Nanobody candidates against NifW, residue by residue

The target is the nitrogen fixation protein NifW from Gammaproteobacteria.

Target sequence: MTHVSHGSLAKHKPSTLEHIAQLENMTEVLAYLEIDADRSFVEAHQQQLMRRFNGYLILSKADDWFSCRRALKNAYCRIQRTNTNLQTGRQACRGCTSCERR

Nanobody at the outset, numbered sequentially along the chain: DVQLQASGGGSVQAGGSLRLSCVASQNNLEFYKMGWYRQVPGSQRERVALIWLVVTIYAGSVEGRFTISRDNAKNSIYLQMNNLKPEDSAVYYCRAKWDKDYWGQGTQVTVSS

Modelled complex:
Amino acid sequence: MTHVSHGSLAKHKPSTLEHIAQLENMTEVLAYLEIDADRSFVEAHQQQLMRRFNGYLILSKADDWFSCRRALKNAYCRIQRTNTNLQTGRQACRGCTSCERR
Amino acid sequence: DVQLQASGGGSVQAGGSLRLSCVASQNNLEFYKMGWYRQVPGSQRERVALIWLVVTIYAGSVEGRFTISRDNAKNSIYLQMNNLKPEDSAVYYCRAKWDKDYWGQGTQVTVSS
């Protein structure tokens, strides 16, 4: 049973990825992973954030809460850096320092 | 916008099999949360199966009988439906979740006793 999914039984505790798969939007995923993020920025860039998050999850083979959190922090910091460099020159990764204090 | 085209429905006797296909207009399907939903008249759509990254989730009523899969080269997802029952009769819709919900137009599955 090396590939058992936890999504089949009501008694099973879902894996982190199974839990994330059932959330509605990136704001809920950020909250679940306890990442402090600017809500309006996230809503404006949900597609970009979701794409980078998924890419980092695949690349790092993340499967637990901490590795998934790291993947999302990296994605969030990346899109903030991209958008800050294009817009105003404000700090490139507004939430990255606080996300890394763990 | 993502366009989704579902196909493969039809009529089959109980115990039979069908394979549904859903083709997406966009590349990068591997980043989408994709799924199959079904609806009988007068009811809400219910989730049948979901695939995202390495995760698959099934409704309890279809687990062990249905298999969702993805082929990124063909921008498609599939639903292999085995051991079909009359209760599986419905219109089946594919769904892709990106920044918002995208739905296919549905394909009818009819399972006769």

All the structures here are computer models, and each change in binding reflects how favorably a structure prediction model judged that variant's interface, not a laboratory measurement.

The first candidate carried four mutations in CDR2, L50F/W52Y/V55S/I57G. In the starting nanobody, L50 lay against target A21 and I57 against target Q22, while V55 touched L17 and E18. W52 had the widest reach, covering target L17, I20, A21, F53, N54 and L57 and hydrogen bonding to N54. For the binder in complex with NifW, the quadruple variant was predicted to be a strongly affinity-reducing change, and the starting design was kept. The model could not settle on a reliable arrangement, so no new contacts can be described. One plausible reason is that V55S and I57G together stripped greasy surface from the loop, though the four mutations were not separated.

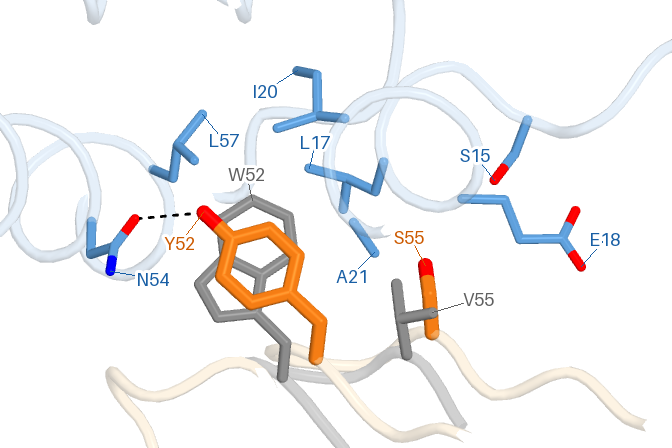
Close-up of W52Y and V55S, with the old side chains in gray, the new ones in orange and target residues S15, L17, E18, I20, A21, N54 and L57 in blue. Here and below, any dashes link polar atoms that lie close in one sampled model; the discussion ignores those that don't recur across predictions.

The next candidate, F31L/K33T/W52Y/W98D, spread its mutations over all three CDRs. F31 in CDR1 touched target R51 and N54, and its backbone hydrogen bonded to N54. K33 lay against A21 and bonded to the backbone of A21 and L23. W52 made the broad contacts already described, and W98 in CDR3 sat on target Q47 and M50. When the four were introduced, the complex was predicted to be tighter, and all of them were carried forward. L31 kept the contacts of F31, T33 only grazed A21, and Y52 held I20, A21 and N54, including the hydrogen bond. D98 bonded to Q47 and formed a salt bridge with R51. The binder also shifted on the target. Pairing an acid with the basic R51 probably helped, but the gain belongs to the set.

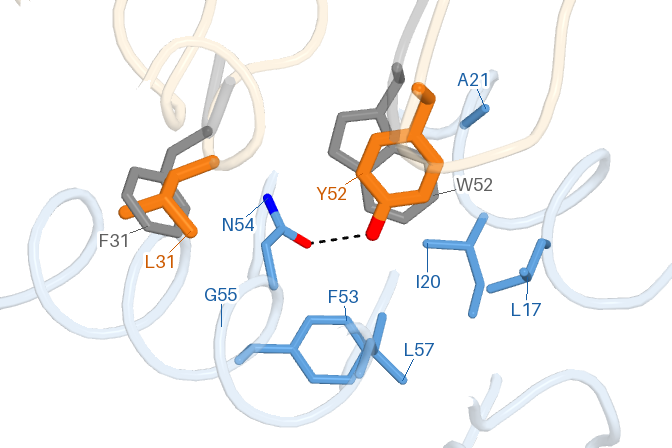
Close-up of W52Y and F31L, with target residues L17, I20, A21, F53, N54, G55 and L57.

Y32E/L53K/Y58N/D98T was tried on the best design so far. Y32 touched target R51, L53 lay against the greasy trio L17, L57 and I58, and Y58 had no steady contact. D98 held its salt bridge with R51. Variant Y32E/L53K/Y58N/D98T gave a large predicted affinity loss and was dropped. The model again gave no dependable placement. A charged lysine facing three hydrophobic target residues is a likely part of the problem, as is the loss of D98's charge.

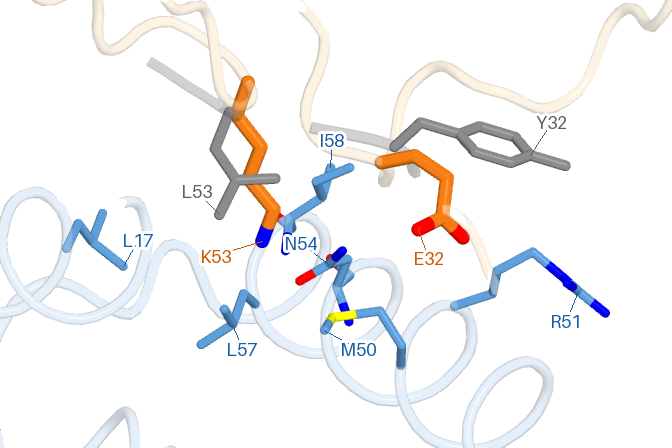
Close-up of L53K and Y32E, the variant laid onto the earlier design's pose, with target residues L17, M50, R51, N54, L57 and I58.

Another CDR2 candidate combined I51V/Y52W/T56S/Y58I. Of the four original residues, only Y52 touched the target, resting on I20, A21 and N54 and hydrogen bonding to N54. Binding was evaluated for the set, which was predicted to hurt binding badly, so the best design so far stood. W52 spread over L17, I20, A21, F53, N54 and L57, but its hydrogen bond to N54 was gone. Binder residues E30, L31 and L53 each lost a contact with I58, R51 and L17 respectively. Perhaps the larger ring crowded its neighbors, although the other three mutations cannot be excluded.

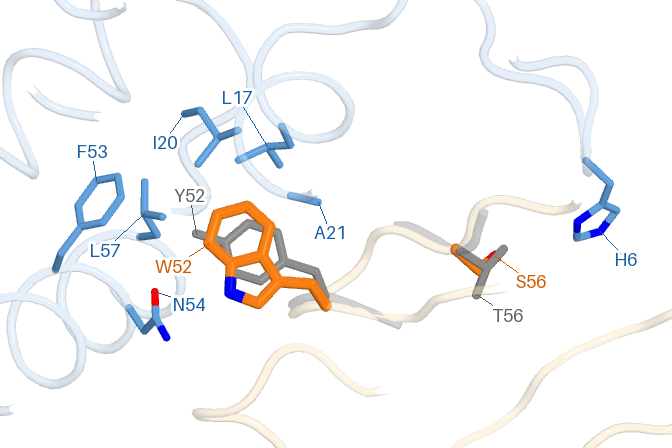
Close-up of Y52W and T56S, with target residues H6, L17, I20, A21, F53, N54 and L57.

D99L was a single mutation in CDR3. D99 lay against target N25, M26 and Q46, and its side chain bonded to the backbone of M26. Following D99L, the binder was predicted to bind NifW much more weakly, and D99 was retained. L99 moved onto Q46, Q47 and M50, while R47 lost its hydrogen bond to Q22 and D98 its packing against R51. A greasy side chain probably suits this largely polar patch poorly.

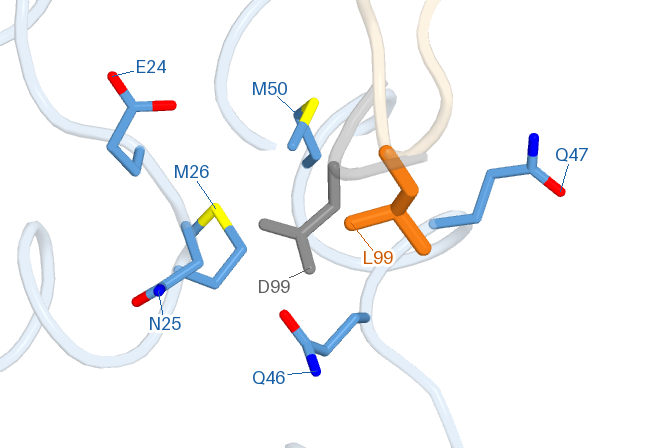
Close-up of D99L, with target residues E24, N25, M26, Q46, Q47 and M50.

K97R changed another CDR3 residue on its own. The lysine side chain hydrogen bonded to the backbone of target L23 and E24. For the binder in complex with NifW, K97R was predicted to be an affinity-enhancing change, and R97 joined the best design so far. It kept the bond to the backbone of E24, lay against that residue and formed a salt bridge with it. Arginine's larger charged group probably engaged the acidic E24 more fully.

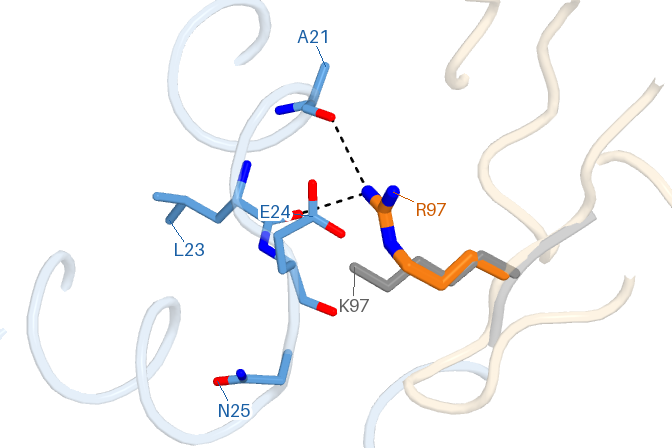
Close-up of K97R, with target residues A21, L23, E24 and N25.

L50I/Y52K/I57T/D99S followed. L50 made only glancing contact with target A21, and Y52 held I20, A21 and N54. I57 rested on E18 and Q22, and D99 touched N25, Q46 and Q47 while bonding to the backbone of M26. When the four were introduced, the complex was predicted to be far weaker, and none was kept. The model offered no reliable pose. Y52K, which swapped an aromatic ring for a charged chain beside I20 and A21, is a reasonable suspect but was not tested alone.

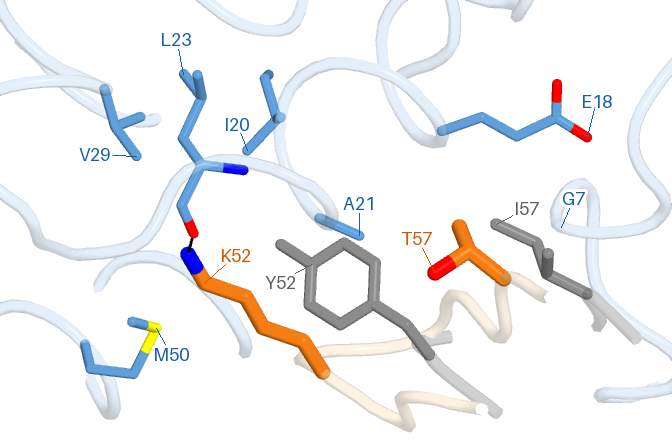
Close-up of Y52K and I57T, with target residues G7, E18, I20, A21, L23, V29 and M50.

R97P tested the CDR3 arginine by itself, removing a side chain that bridged to target E24 and bonded to its backbone. Variant R97P gave a large predicted affinity loss, so R97 stayed. P97 merely brushed E24, the binder shifted, and D98 lost its contacts with Q47. Proline carries no charge to offer E24, which probably accounts for much of the drop.

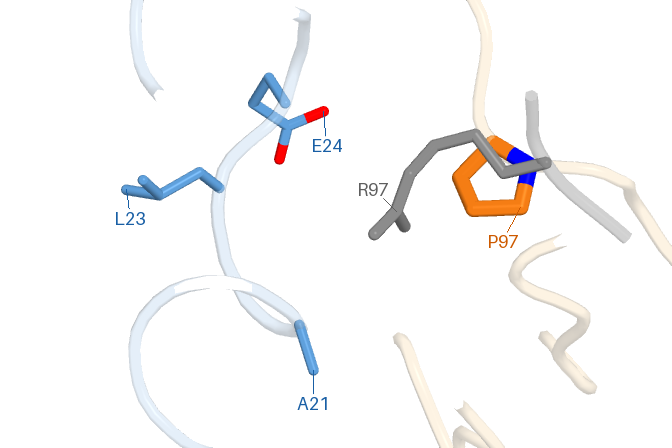
Close-up of R97P, with target residues A21, L23 and E24.

T33F altered CDR1, where T33 made only slight contact with target A21. Binding was evaluated for this single mutation, which was predicted to hurt binding severely, and T33 was kept. F33 gained packing against I20, A21 and M50, yet the salt bridges from R95 and R97 to target E24 both disappeared. The bulky ring probably displaced better interactions nearby.

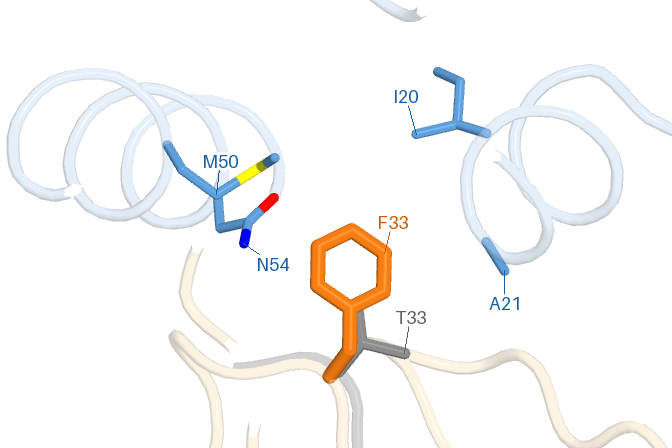
Close-up of T33F, with target residues I20, A21, M50 and N54.

K100R was a like-for-like change in CDR3, at a residue lying against target Q47. Following K100R, the binder was predicted to bind NifW about as strongly as before, and K100 was retained. R100 still rested on Q47, though R97 lost its bond to the backbone of E24 and D98 its bond to Q47. The preserved positive charge fits the small effect.

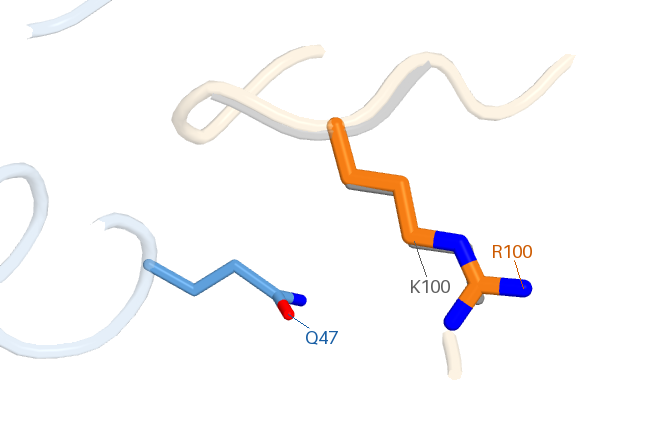
Close-up of K100R, with target residue Q47.

T33P/V55I/D98M/Y102M came next. T33 grazed target A21, V55 rested on L17 and E18, D98 bridged to R51 and bonded to Q47, and Y102 also bonded to Q47. For the binder in complex with NifW, the combination was predicted to be a strongly affinity-reducing change, and it was discarded. I55 kept its predecessor's contacts, but M98 and P33 touched little and M102 nothing steadily. D99 also lost most of its contacts as the binder shifted. Methionine cannot replace the charge of D98 opposite R51, a likely contributor within the set.

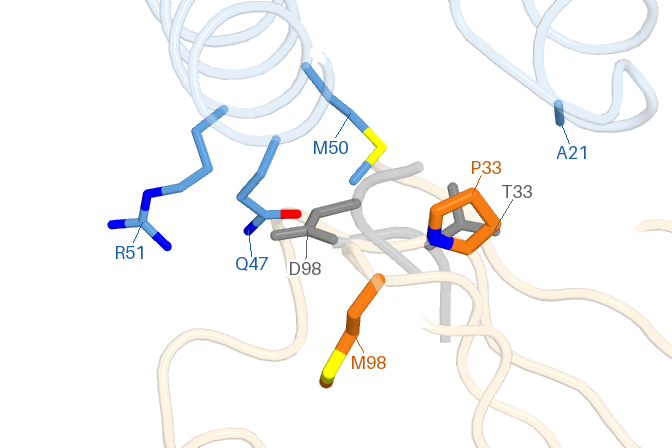
Close-up of D98M and T33P, with target residues A21, Q47, M50 and R51.

Y32F/V54T/D99G/K100L touched CDR1, CDR2 and CDR3 together. Y32 rested on target R51, V54 grazed L17, K100 lay against Q47, and D99 contacted N25, Q46 and Q47 and bonded to the backbone of M26. When the set was introduced, the complex was predicted to be tighter, and all four mutations were carried forward. F32 and G99 made only light contacts, T54 changed little, and L100 stayed on Q47. Elsewhere, Q26 gained a hydrogen bond to R51, L31 packed against N54 and R47 against Q22. The contacts do not show which mutation mattered, and the lost bond to M26 was evidently not essential.

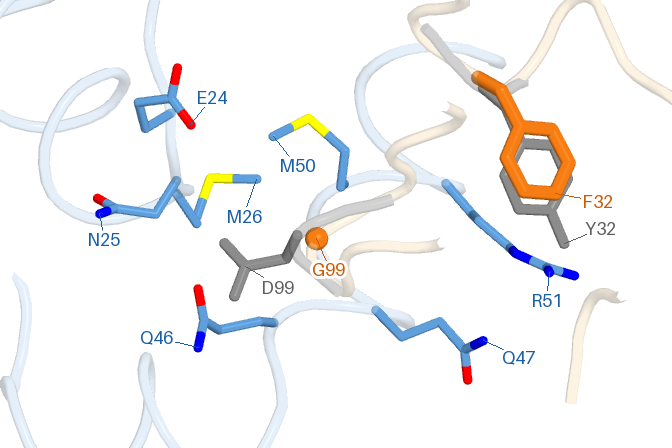
Close-up of D99G and Y32F, with target residues E24, N25, M26, Q46, Q47, M50 and R51.

G99Q put a long polar side chain where glycine made only faint contact with target Q46, Q47 and M50. Variant G99Q gave a plain predicted affinity loss, and G99 was kept. On paper Q99 did more, touching N25, Q46 and Q47 and bonding to Q46 and the backbone of M26. However, Q26 lost its bond to R51, and R47 and L50 lost their packing against Q22. The added bulk may have cost more than its contacts returned.

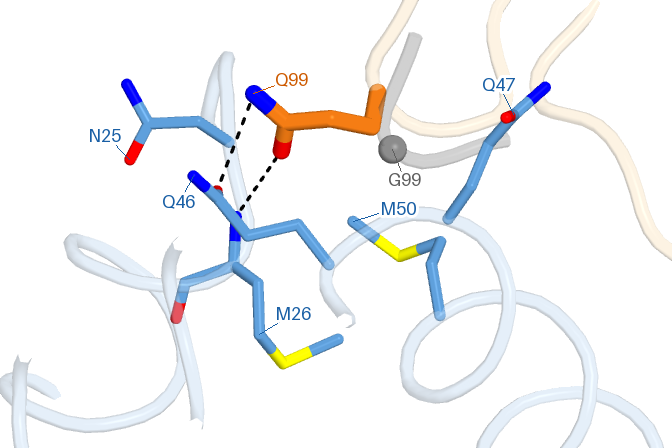
Close-up of G99Q, with target residues N25, M26, Q46, Q47 and M50.

E30P/I57L/G99S/L100N was then built on the best design so far. E30 lay against target I58, I57 against E18 and Q22, and L100 against Q47, while G99 made light contact. Binding was evaluated for the four together, which were predicted to hurt binding, and none was adopted. L57 kept the contacts of I57, S99 settled on Q46, and P30 and N100 held on only loosely. Q26 again lost its bond to R51. The contacts do not single out a cause.

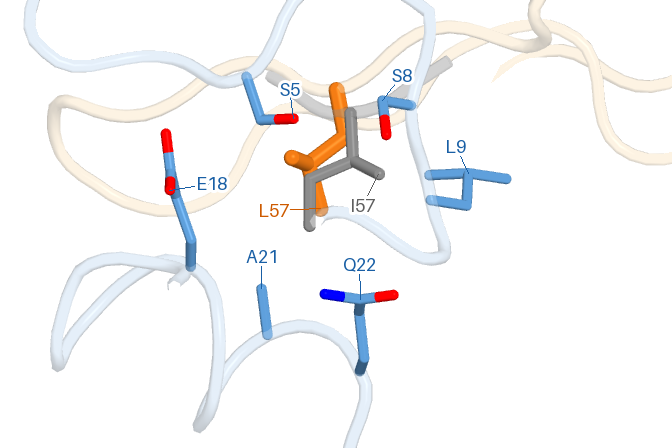
Close-up of I57L, with target residues S5, S8, L9, E18, A21 and Q22.

F32I/I57V/R97Y/G99R was the next set. F32 made faint contact with target R51 and N54, I57 rested on E18 and Q22, and G99 did little. R97 bonded to the backbone of A21, L23 and E24. Following these mutations, the binder was predicted to bind NifW much more weakly, and they were dropped. Y97 packed against E24, N25 and M50 and bonded to Q46, but kept only one of the three backbone partners. V57 lost Q22, and D98 lost its packing on R51. Replacing the positive R97 near E24 probably hurt, though its share is unknown.

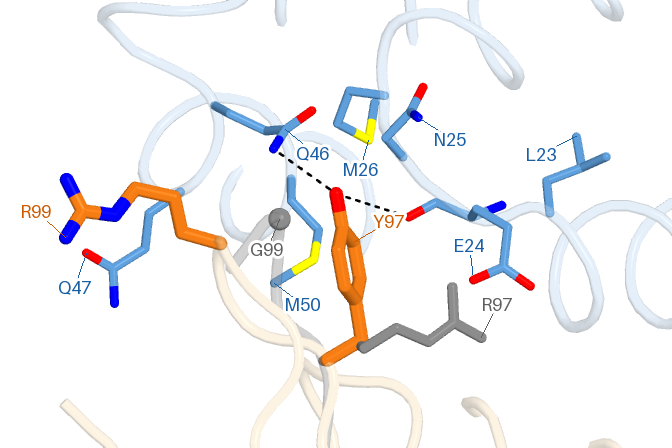
Close-up of R97Y and G99R, with target residues L23, E24, N25, M26, Q46, Q47 and M50.

F32K/V55I/R95Y/L100G also mixed all three CDRs. F32 touched target R51 and N54 lightly, V55 lay against L17 and E18, R95 formed a salt bridge with E24, and L100 rested on Q47. For the binder in complex with NifW, the set was predicted to be a strongly affinity-reducing change, and the best design so far stood. The model found no trustworthy pose. Tyrosine lacks the charge that R95 presented to E24, one likely weakness among four untested individually.

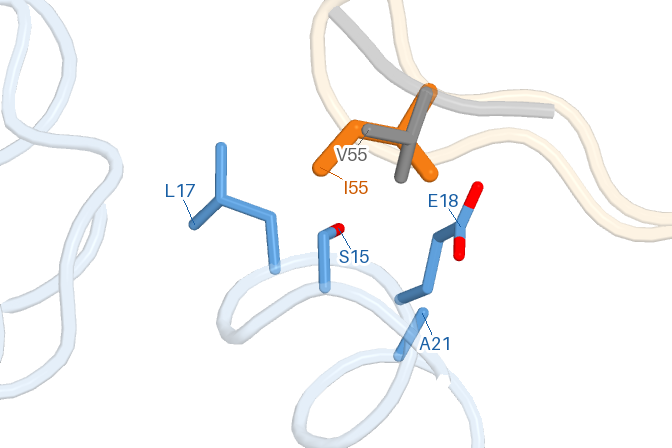
Close-up of V55I, the variant laid onto the earlier design's pose, with target residues S15, L17, E18 and A21.

L31F/I57L/R97K/L100N was also tried. L31 lay against target N54 and bonded to it through its backbone, I57 rested on E18 and Q22, R97 bonded to the backbone of A21, L23 and E24, and L100 touched Q47. When these were introduced, the complex was predicted to be no different, and the existing design was kept. F31 reached G55 and I58 as well as N54, while K97 bonded only to the backbone of L23. L57 and N100 kept their predecessors' contacts. These gains and losses may have balanced.

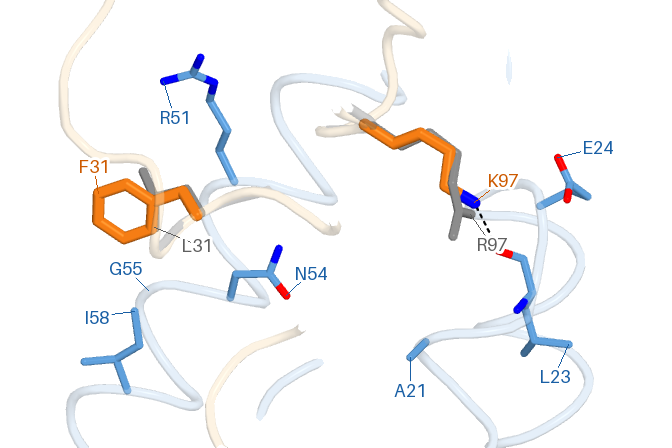
Close-up of L31F and R97K, with target residues A21, L23, E24, R51, N54, G55 and I58.

The best design overall was therefore the one completed by Y32F/V54T/D99G/K100L, on top of F31L/K33T/W52Y/W98D and K97R. Its predicted binding was far better than that of the starting nanobody.

Final design: DVQLQASGGGSVQAGGSLRLSCVASQNNLELFTMGWYRQVPGSQRERVALIYLTVTIYAGSVEGRFTISRDNAKNSIYLQMNNLKPEDSAVYYCRARDGLDYWGQGTQVTVSS

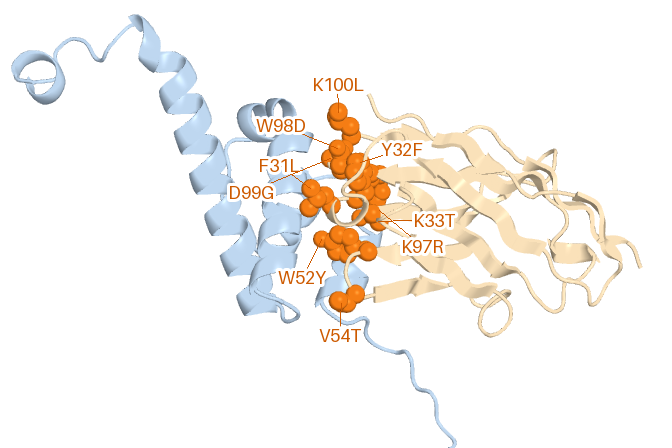
The whole final complex, with the target in pale blue, the binder in pale orange and the side chains that differ from the start as orange spheres.

The predictions favor a binder that matches both the charges and the greasy patches of this NifW surface. Around target E24, they favor positive side chains at binder positions 95 and 97. Position 97 has the clearest support, since K97R helped alone and R97P hurt alone, although lysine was tolerated there within one mixed set. Opposite target R51, an acid at position 98 looks valuable, but every test of it came with other mutations.

In CDR2, the model favored tyrosine at 52, resting on I20 and A21 and bonding to N54, and hydrophobic residues at 53, 55 and 57 along L17, L57, I58 and the flank of E18 and Q22. Sets placing polar or charged residues at these three positions fared badly, though none was tested alone. Leucine at 57 appeared in one neutral set. At 31, leucine and phenylalanine both kept the backbone bond to N54.

Some positions call for restraint. Phenylalanine at 33 was costly by itself, so a small residue such as threonine looks safer. At 99, leucine in place of aspartate and glutamine in place of glycine each hurt alone, which favors glycine in the final setting. Position 100, beside Q47, seems more forgiving. Above all, added contacts did not guarantee better predicted binding: F33 and Q99 both touched more of the target and scored worse, apparently at the expense of their neighbors.